# Designing a minibinder against a DUF3783 protein

The site on this DUF3783 domain-containing protein, from a Thermoplasmatota archaeon, poses a problem of mixed chemistry. Its helices and strands present hydrophobic side chains and backbone groups alongside charges of both signs, so a binder has to cover nonpolar surface without stranding polar groups that would otherwise bond to water.

Target sequence: MNPGILVYGYDKHDADLICESITQTLQKPIFVTSAVDNESETINSLIDQQHQNKFEEKNTKIIMFISIKNEEIQQILKVFPINVKRPIFCGLTKHNISWPFTDLQEHLLEEQSYWEQQKSTN

The starting design was a 73-residue minibinder with three helices: LREEIREALEELKEELMEEARENGEEPSDVIEEGFGAIMDVYEAYEDAGFDVDTNFFYVFFSLFAEEVEEELN

Here is the predicted structure of the unmutated complex.
């Protein structure tokens, strides 16, 4: 599978900054897919990229790393654009590749709530 | 299992934050180092044969990075 990212919840300007930063960091082409207007599609369908990417600002921001090594992700994170709000980062798994994006989003928000509940009880 | 992982990651976070404060580390360096450390924990559990969700670790990392930006900058 080719390296790439799923980017959700950023407007075009910020999405372009993120994609340019990652491409420059990796020094290789990556594919970019967006779930905007296709949120009911499965992750593997979005990776096939039969749609045109649309970028819209949303309250929830998600970046999924696809076939990118942990060492490469560390490099991306070190130089991540400073004026762009950090997303929920996630990875492609053998389980979530068949999920609709809405299921991925719900799962990530549930995990975020779990961790934030622990923080508030500290 | 999730409880055990949670405790390990919270302890790791406290160590990373304390070290960052003591050494005056830049937020971007703490975030980069934190990702590596958090995913090393994930890999240790996976290597031991546990069925763990890497995205449990990714979401913890995402919140850690947010906390680093808020506290160290």
């Amino acid at each position: 599978m080719n390296p790439g990212i799923l980017v959700y919840g950023y407007d075009k300007h910020d999405a372009d900054l993120i994609c340019e930063s990652i491409t420059q960091t990796l020094q290789k082409p990556i594919f970019v897919t967006s779930a905007v207007d296709n949120e009911s599609e499965t992750i593997n369908s979005l990776i096939d990229q039969q749609h045109q990417n649309k970028f819209e600002e949303k309250n929830t921001k998600i970046i999924m790393f696809i076939s990118i090594k942990n060492e490469e992700i560390q490099q991306i994170l070190k130089v991540f654009p400073i004026n762009v709000k950090r997303p929920i980062f996630c990875g492609l798994t053998k389980h979530n590749i068949s999920w609709p994006f809405t299921d991925l989003q719900e799962h990530l928000l549930e995990e975020q709530s779990y961790w934030e509940q622990q923080k508030s009880t500290n | 299992l999730r409880e055990e992982i949670r405790e390990a990651l919270e302890e790791l976070k406290e160590e990373l934050m304390e070290e960052a404060r003591e050494n005056g580390e830049e937020p971007s360096d703490v975030i980069e180092e934190g990702f590596g450390a958090i995913m090393d924990v994930y890999e240790a559990y996976e290597d031991a044969g546990f069925d763990v969700d890497t995205n449990f670790f990714y979401v913890f990392f995402s919140l850690f990075a947010e906390e680093v930006e808020e506290e160290l900058n």

All structures and effects described here are computational predictions, assessed at the binding interface, and none was measured. Every mutation was in the binder, and each round was built on and compared with the current lead, initially the starting design.

## Round 1: E43L, Y58F

Together, E43L and Y58F were predicted to be harmless, and the current lead stayed in place. On binder helix 2, leucine gave up the glutamate's hydrogen bond to target N70. On helix 3, phenylalanine packed against target F65, F89, C90 and G91 just as tyrosine had. Both that hydrogen bond and the tyrosine hydroxyl appeared dispensable.

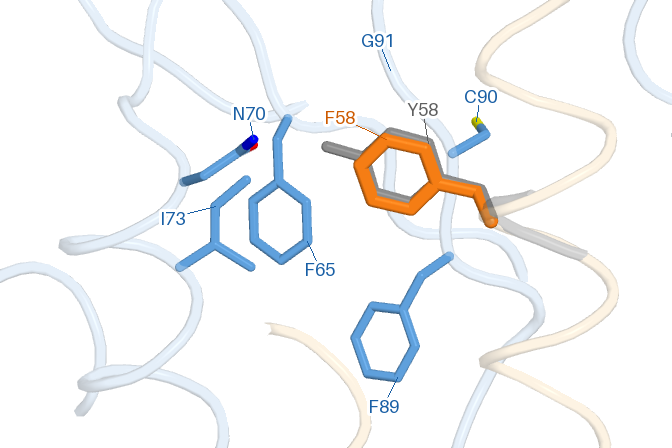
Y58F near target F65, F89, C90 and G91, with the old side chain in gray, the new one in orange and target residues in blue. These views use one predicted model apiece and draw its polar contacts as dashes; a bond that most other predictions lack is treated as absent in the text.

## Round 2: I31F, D53Y, E69W

I31F, D53Y and E69W made the design far less likely to bind, by the model. The binder's loop residue D53 had hydrogen-bonded to target H107, E69 had formed a salt bridge with target R86, and I31 had grazed target L77 and R86. The added aromatic bulk may not have fitted, but the variant could not be placed reliably enough to tell.

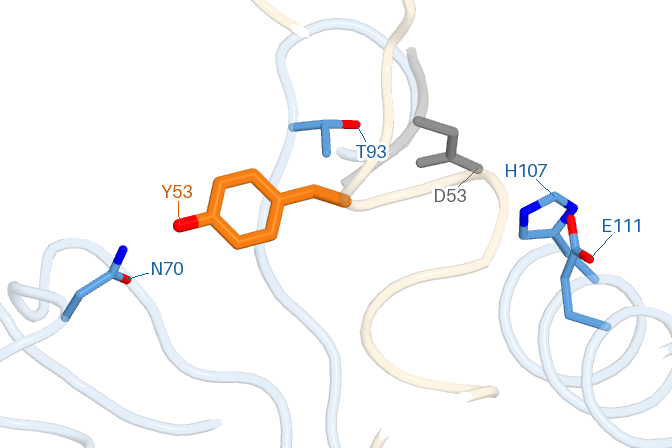
D53Y laid onto the earlier design's pose, near target H107 and E111.

## Round 3: R6A, Y58F, F60I

The predicted effect of R6A, Y58F and F60I was negative. Alanine on helix 1 still touched target W115 but lost the arginine's reach to Y114 and Q118. Isoleucine at 60 also met W115, though without an aromatic face. F58 traded target G91 for I73, and binder E43 lost its bond to target N70. Since round 1 had tolerated Y58F, the other mutations were likelier causes.

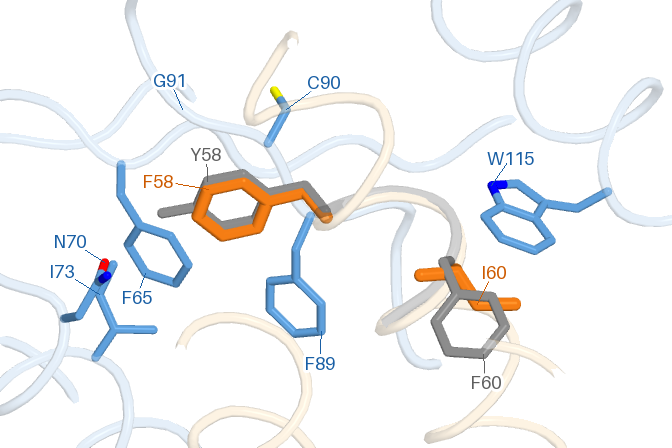
Y58F and F60I with target F65, I73, F89 and W115.

## Round 4: N55Q, F61L

N55Q with F61L brought a large predicted loss. Binder N55 had lain against target C90 and hydrogen-bonded to the G91 backbone, whereas the longer glutamine rested on H107 and L108 instead. Leucine at 61 scarcely reached target L77 and F89, which the phenylalanine had covered. Both mutations plausibly loosened helix 3 from the target's strand.

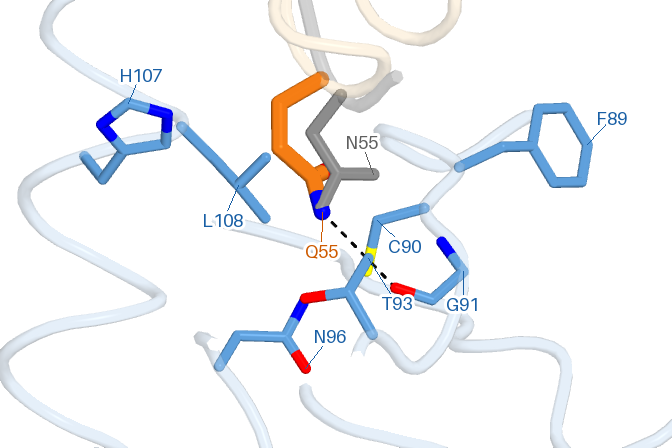
N55Q among target C90, G91, H107 and L108.

## Round 5: R2H, F35T

Predicted affinity decreased with R2H and F35T. Histidine did not maintain the arginine's salt bridge to target E111. On helix 2, F35 had spanned target N70, I73, Q74 and L77, while the small threonine reached only Q74 and L77. Binder I31, M39 and Y58 picked up contacts on that target helix, apparently without making up the difference.

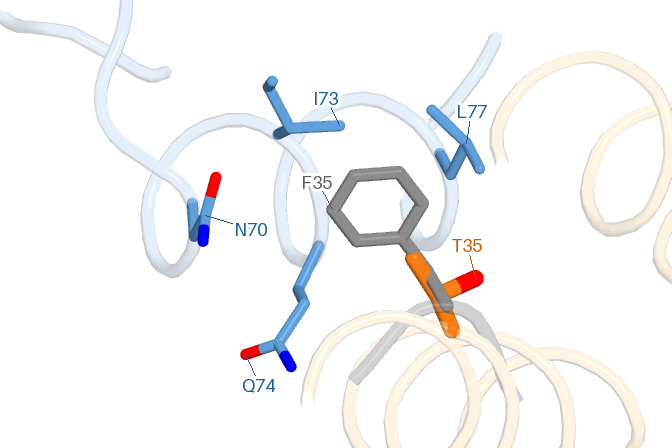
F35T against target N70, I73, Q74 and L77.

## Round 6: E32N, F56W, V59K

E32N, F56W and V59K were predicted to be very harmful, and no dependable pose emerged. Binder E32 had paired with target K78, F56 had rested on target E111, Y114 and W115, and V59 had sat among E111, Q112 and W115. Burying a lysine or accommodating a larger ring could have been costly, but neither could be singled out.

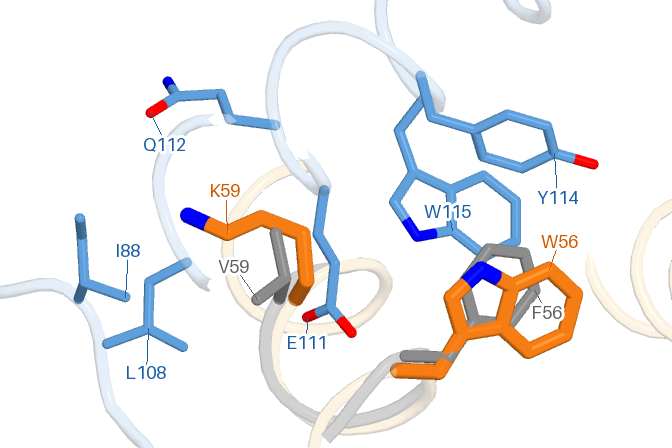
V59K and F56W near target E111, Q112, Y114 and W115.

## Round 7: E32D, F60Y

With E32D and F60Y, the design was less likely to bind, by the model. The shorter aspartate gained a hydrogen bond to target Q74 but lost the salt bridge to K78. Tyrosine at 60 still lay on target W115, while binder R6 came away from Y114. The added hydroxyl may have disturbed the local packing, though the contacts did not settle the cause.

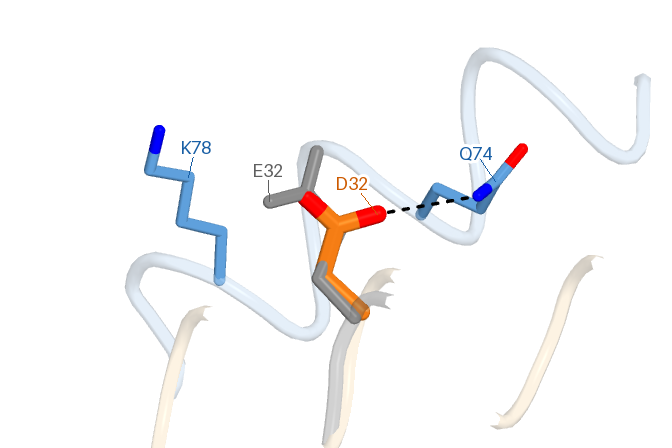
E32D beside target Q74 and K78.

## Round 8: D53A, F56Y

D53A and F56Y produced a predicted loss. Alanine removed a like-charge approach to target E111, but also the hydrogen bond to H107. Tyrosine at 56 touched only target E111, losing the packing on Y114 and W115 and the backbone hydrogen bond involving W115. These losses seemed to outweigh the electrostatic relief and a new contact between binder S62 and target I88.

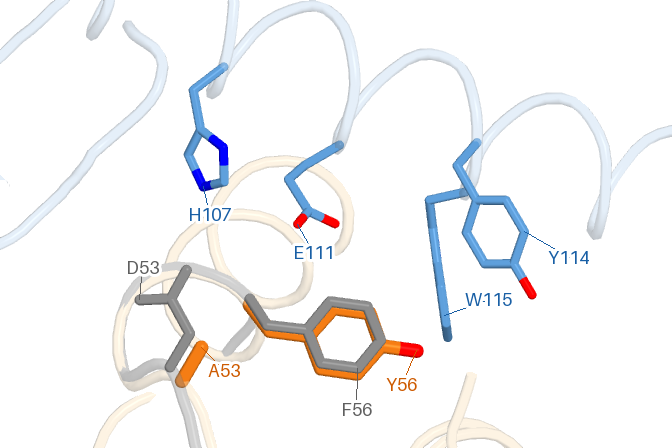
F56Y and D53A with target H107, E111, Y114 and W115.

## Round 9: E32A, T54V, E69L

E32A, T54V and E69L were predicted to be helpful, and all were carried into the current lead. Alanine kept the backbone hydrogen bond to target Q74 and still touched K78, leucine lay against target R86, and valine, like threonine, only brushed target T93. Binder M39 gained target N70, while F35 lost Q74.

The salt bridges from 32 and 69 were gone, but exposed ion pairs often barely repay their desolvation cost. Better helix formation by alanine and leucine may also have contributed.

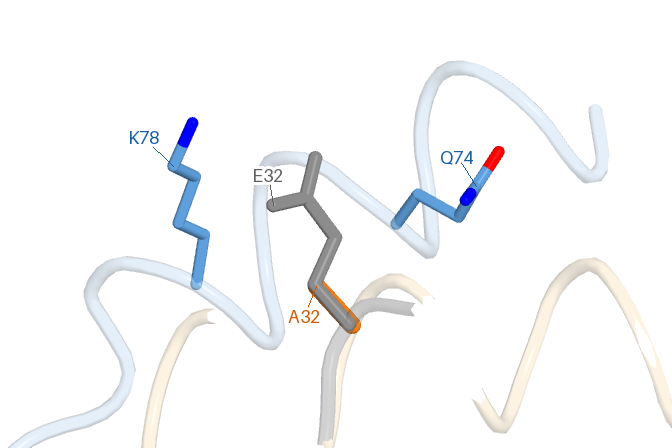
E32A next to target Q74 and K78.

## Round 10: F35N, Y58I, L69D

Predicted affinity fell sharply with F35N, Y58I and L69D. Asparagine at 35 lost target N70 and I73 while gaining Q74, and isoleucine at 58 lost target F65 and G91. Binder V59 and F61 also shed contacts, and A32 lost its backbone bond. Aspartate restored a salt bridge to target R86, seemingly poor compensation for removing rings from a hydrophobic surface.

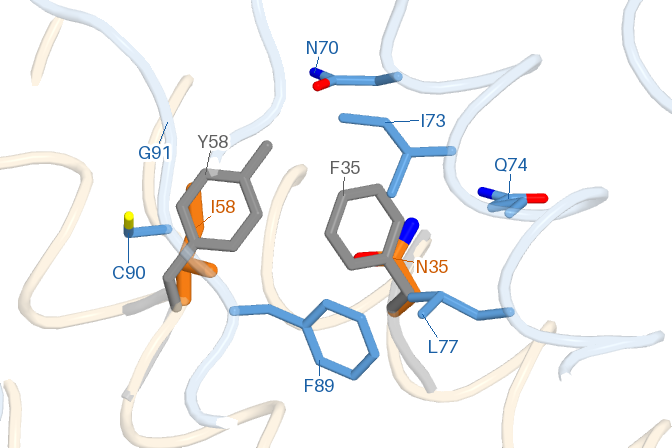
Y58I and F35N near target I73, L77, F89 and C90.

## Round 11: L9K, E10D

The predicted effect of L9K and E10D was strongly negative. Both helix 1 residues had packed against target W115. Lysine still did, but brought a charge to a place leucine had kept nonpolar, while aspartate withdrew and merely skimmed target N122. Poorer cover of the tryptophan was a plausible cause, although binder D29 also lost its salt bridge to target K78.

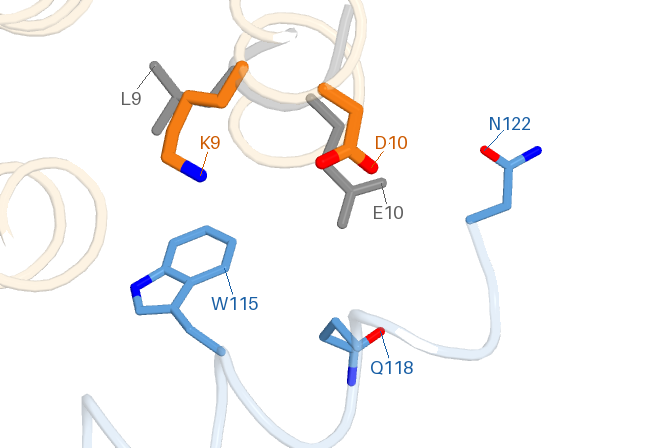
L9K and E10D with target W115, Q118 and N122.

## Round 12: D29W, V59H

D29W and V59H left the design much less likely to bind, by the model. Tryptophan replaced the salt bridge to target K78 with simple packing. Histidine at 59 retained target L108, E111 and W115 but lost Q112. Binder L63 also left Q112, and S62 lost its hydrogen bond to the target F89 backbone, suggesting that the larger residue had displaced helix 3.

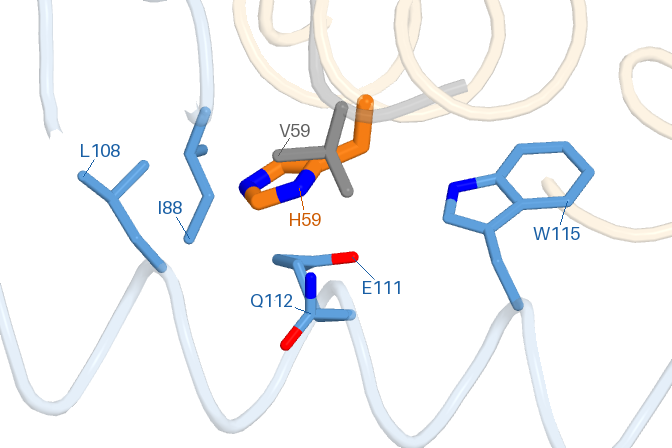
V59H among target L108, E111, Q112 and W115.

## Round 13: E43T, F60W

E43T and F60W were predicted to be harmful. Threonine lost the hydrogen bond to target N70, but round 1 had tolerated that loss, pointing toward position 60. There, tryptophan still met target W115, yet binder R6 slipped off Y114, as it had with F60Y. The larger ring may have fitted less well.

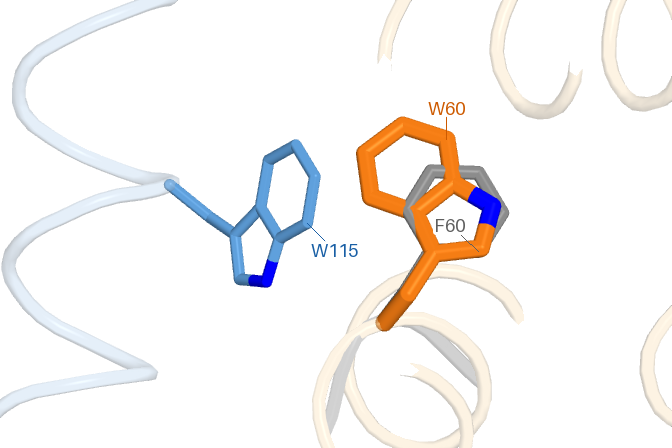
F60W against target W115.

## Round 14: R6L, S28W

Combining R6L with S28W decreased predicted affinity. Leucine preserved the arginine's contacts with target Y114, W115 and Q118. On helix 2, tryptophan extended beyond the serine's contact with target K78 to L77 and F80, but neighboring binder D29 lost its salt bridge to K78. The extra bulk may have disrupted more than it added.

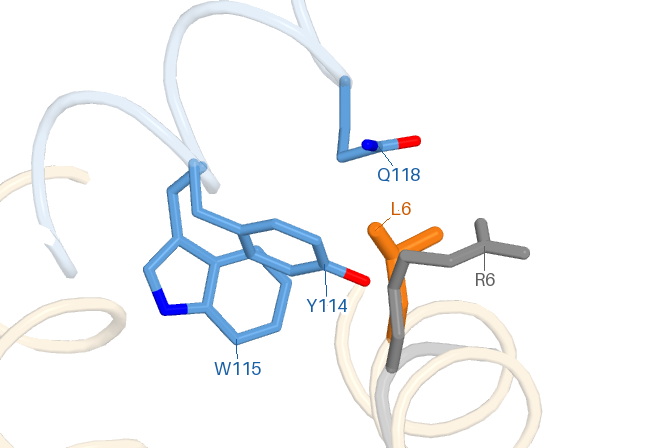
R6L alongside target Y114, W115 and Q118.

## Round 15: Y58W, L63N

A predicted loss followed Y58W and L63N. Tryptophan kept the tyrosine's partners and added target I73, while binder M39 left target N70 and F35 regained Q74. Asparagine at 63 hardly reached target Q112 and W115, where leucine had packed. Uncovering W115 was a reasonable explanation, though crowding at 58 remained possible.

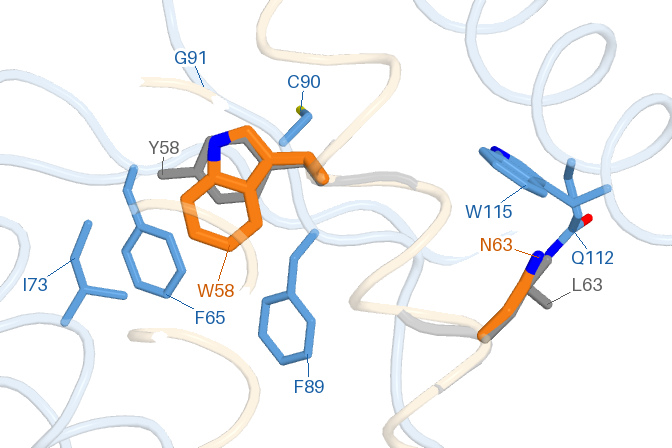
Y58W and L63N with target F65, I73, F89, Q112 and W115.

## Round 16: F56H, E66D

Predicted affinity increased with F56H and E66D, and both entered the current lead. Histidine preserved the packing on target E111, Y114 and W115 and the backbone hydrogen bond, and added a hydrogen bond to E111. A flat, polar ring suits a site where a carboxylate adjoins aromatics. Binder R6 lost target Y114, and position 66 remained barely in touch with target R86. Histidine was thus the likelier contributor, though it was not tested alone.

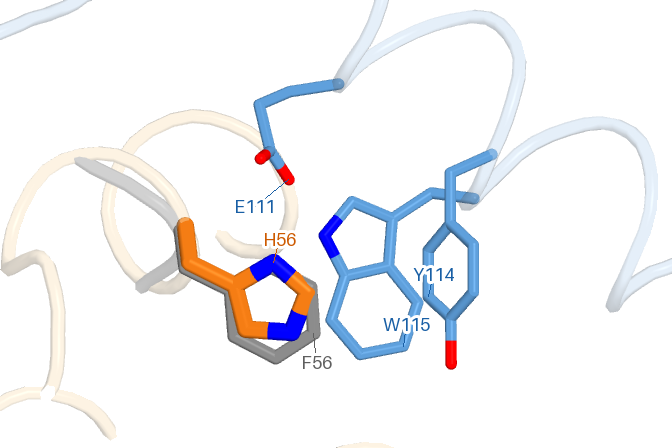
F56H beside target E111, Y114 and W115.

## Round 17: H56I, A65L

For H56I and A65L, the predicted effect was negative. Isoleucine touched only target E111, giving up the histidine's hydrogen bonding and aromatic neighbors, and binder L9 left target W115. Leucine at binder position 65 packed on target R86, and binder R6 gained a salt bridge to target E111, but these apparently did not replace what the ring had supplied.

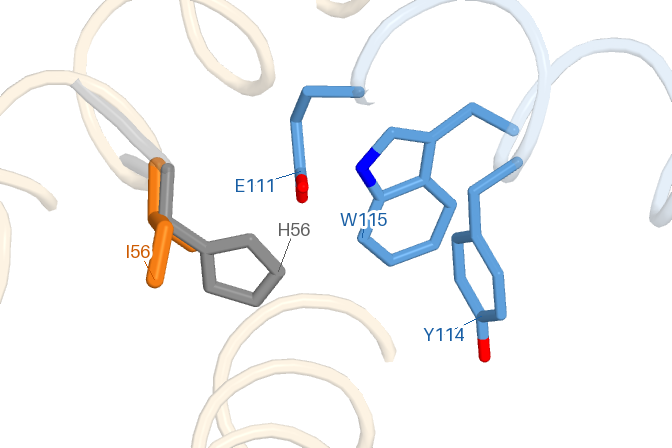
H56I near target E111, Y114 and W115.

## Round 18: Y58S, S62A

Y58S and S62A were predicted to be severely harmful. Serine at 58 hydrogen-bonded to the target F89 backbone but abandoned the tyrosine's packing across F65, F89, C90 and G91. Alanine at 62, lacking a hydroxyl, lost its own bond to F89 and only grazed target P87. A relocated hydrogen bond seemed no substitute for covering the strand.

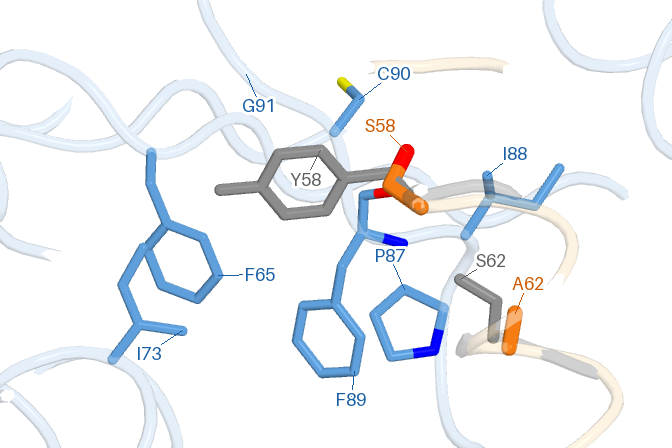
Y58S and S62A with target F65, P87, F89, C90 and G91.

## Round 19: R2K, R6P, E33D

R2K, R6P and E33D left predicted affinity about unchanged, and none was kept. Lysine lost the salt bridge to target E111, proline kept W115 but lost Q118, and position 33 stayed marginal near target Q74. Neither arginine appeared essential, even with a helix-disrupting proline at 6. This shifted suspicion toward F60I in round 3, F35T in round 5 and S28W in round 14.

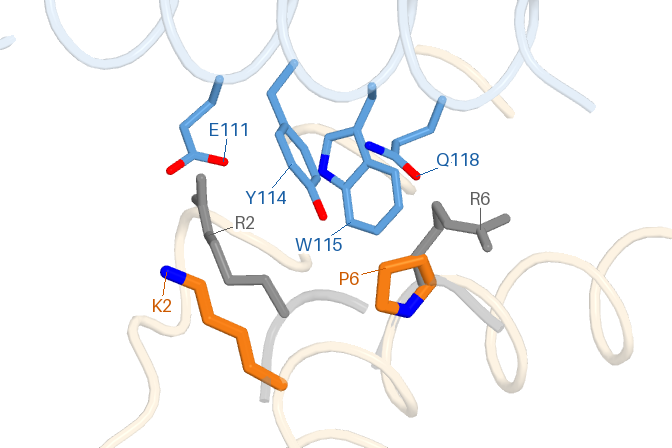
R6P and R2K near target E111, Y114, W115 and Q118.

## The best design

The round 16 design was best overall, carrying E32A, T54V, F56H, E66D and E69L. Its interface was confidently modelled, and its predicted affinity was higher than that of the start.

Final sequence: LREEIREALEELKEELMEEARENGEEPSDVIAEGFGAIMDVYEAYEDAGFDVDVNHFYVFFSLFADEVLEELN

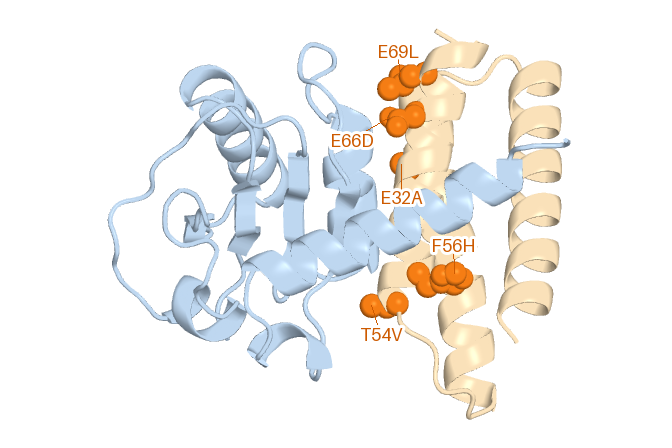
The final complex, with the target in pale blue, the binder in pale orange and side chains that differ from the start as orange spheres.

## What this target wants

Because mutations came in groups, preferences at single positions are inferences. The predictions favored aromatic cover of the target's hydrophobic patch around F65, I73, L77 and F89: phenylalanine at binder positions 35 and 61, and tyrosine or phenylalanine at 58. They also favored short polar side chains, binder N55 and S62, bonding to the backbone of target G91 and F89.

Around target W115, the model preferred close nonpolar packing from binder L9, V59, F60 and L63, with histidine at 56 also bonding to target E111. The salt bridges from binder positions 2, 32 and 69 looked expendable, and the best design had alanine at 32 and leucine at 69. Binder D29 and D53, facing target K78 and H107, were replaced only in designs that fared worse.

The predictions argued against shrinking the central aromatics, swapping the nonpolar residues around W115 for polar or charged ones, and adding bulk merely to reach more of the target.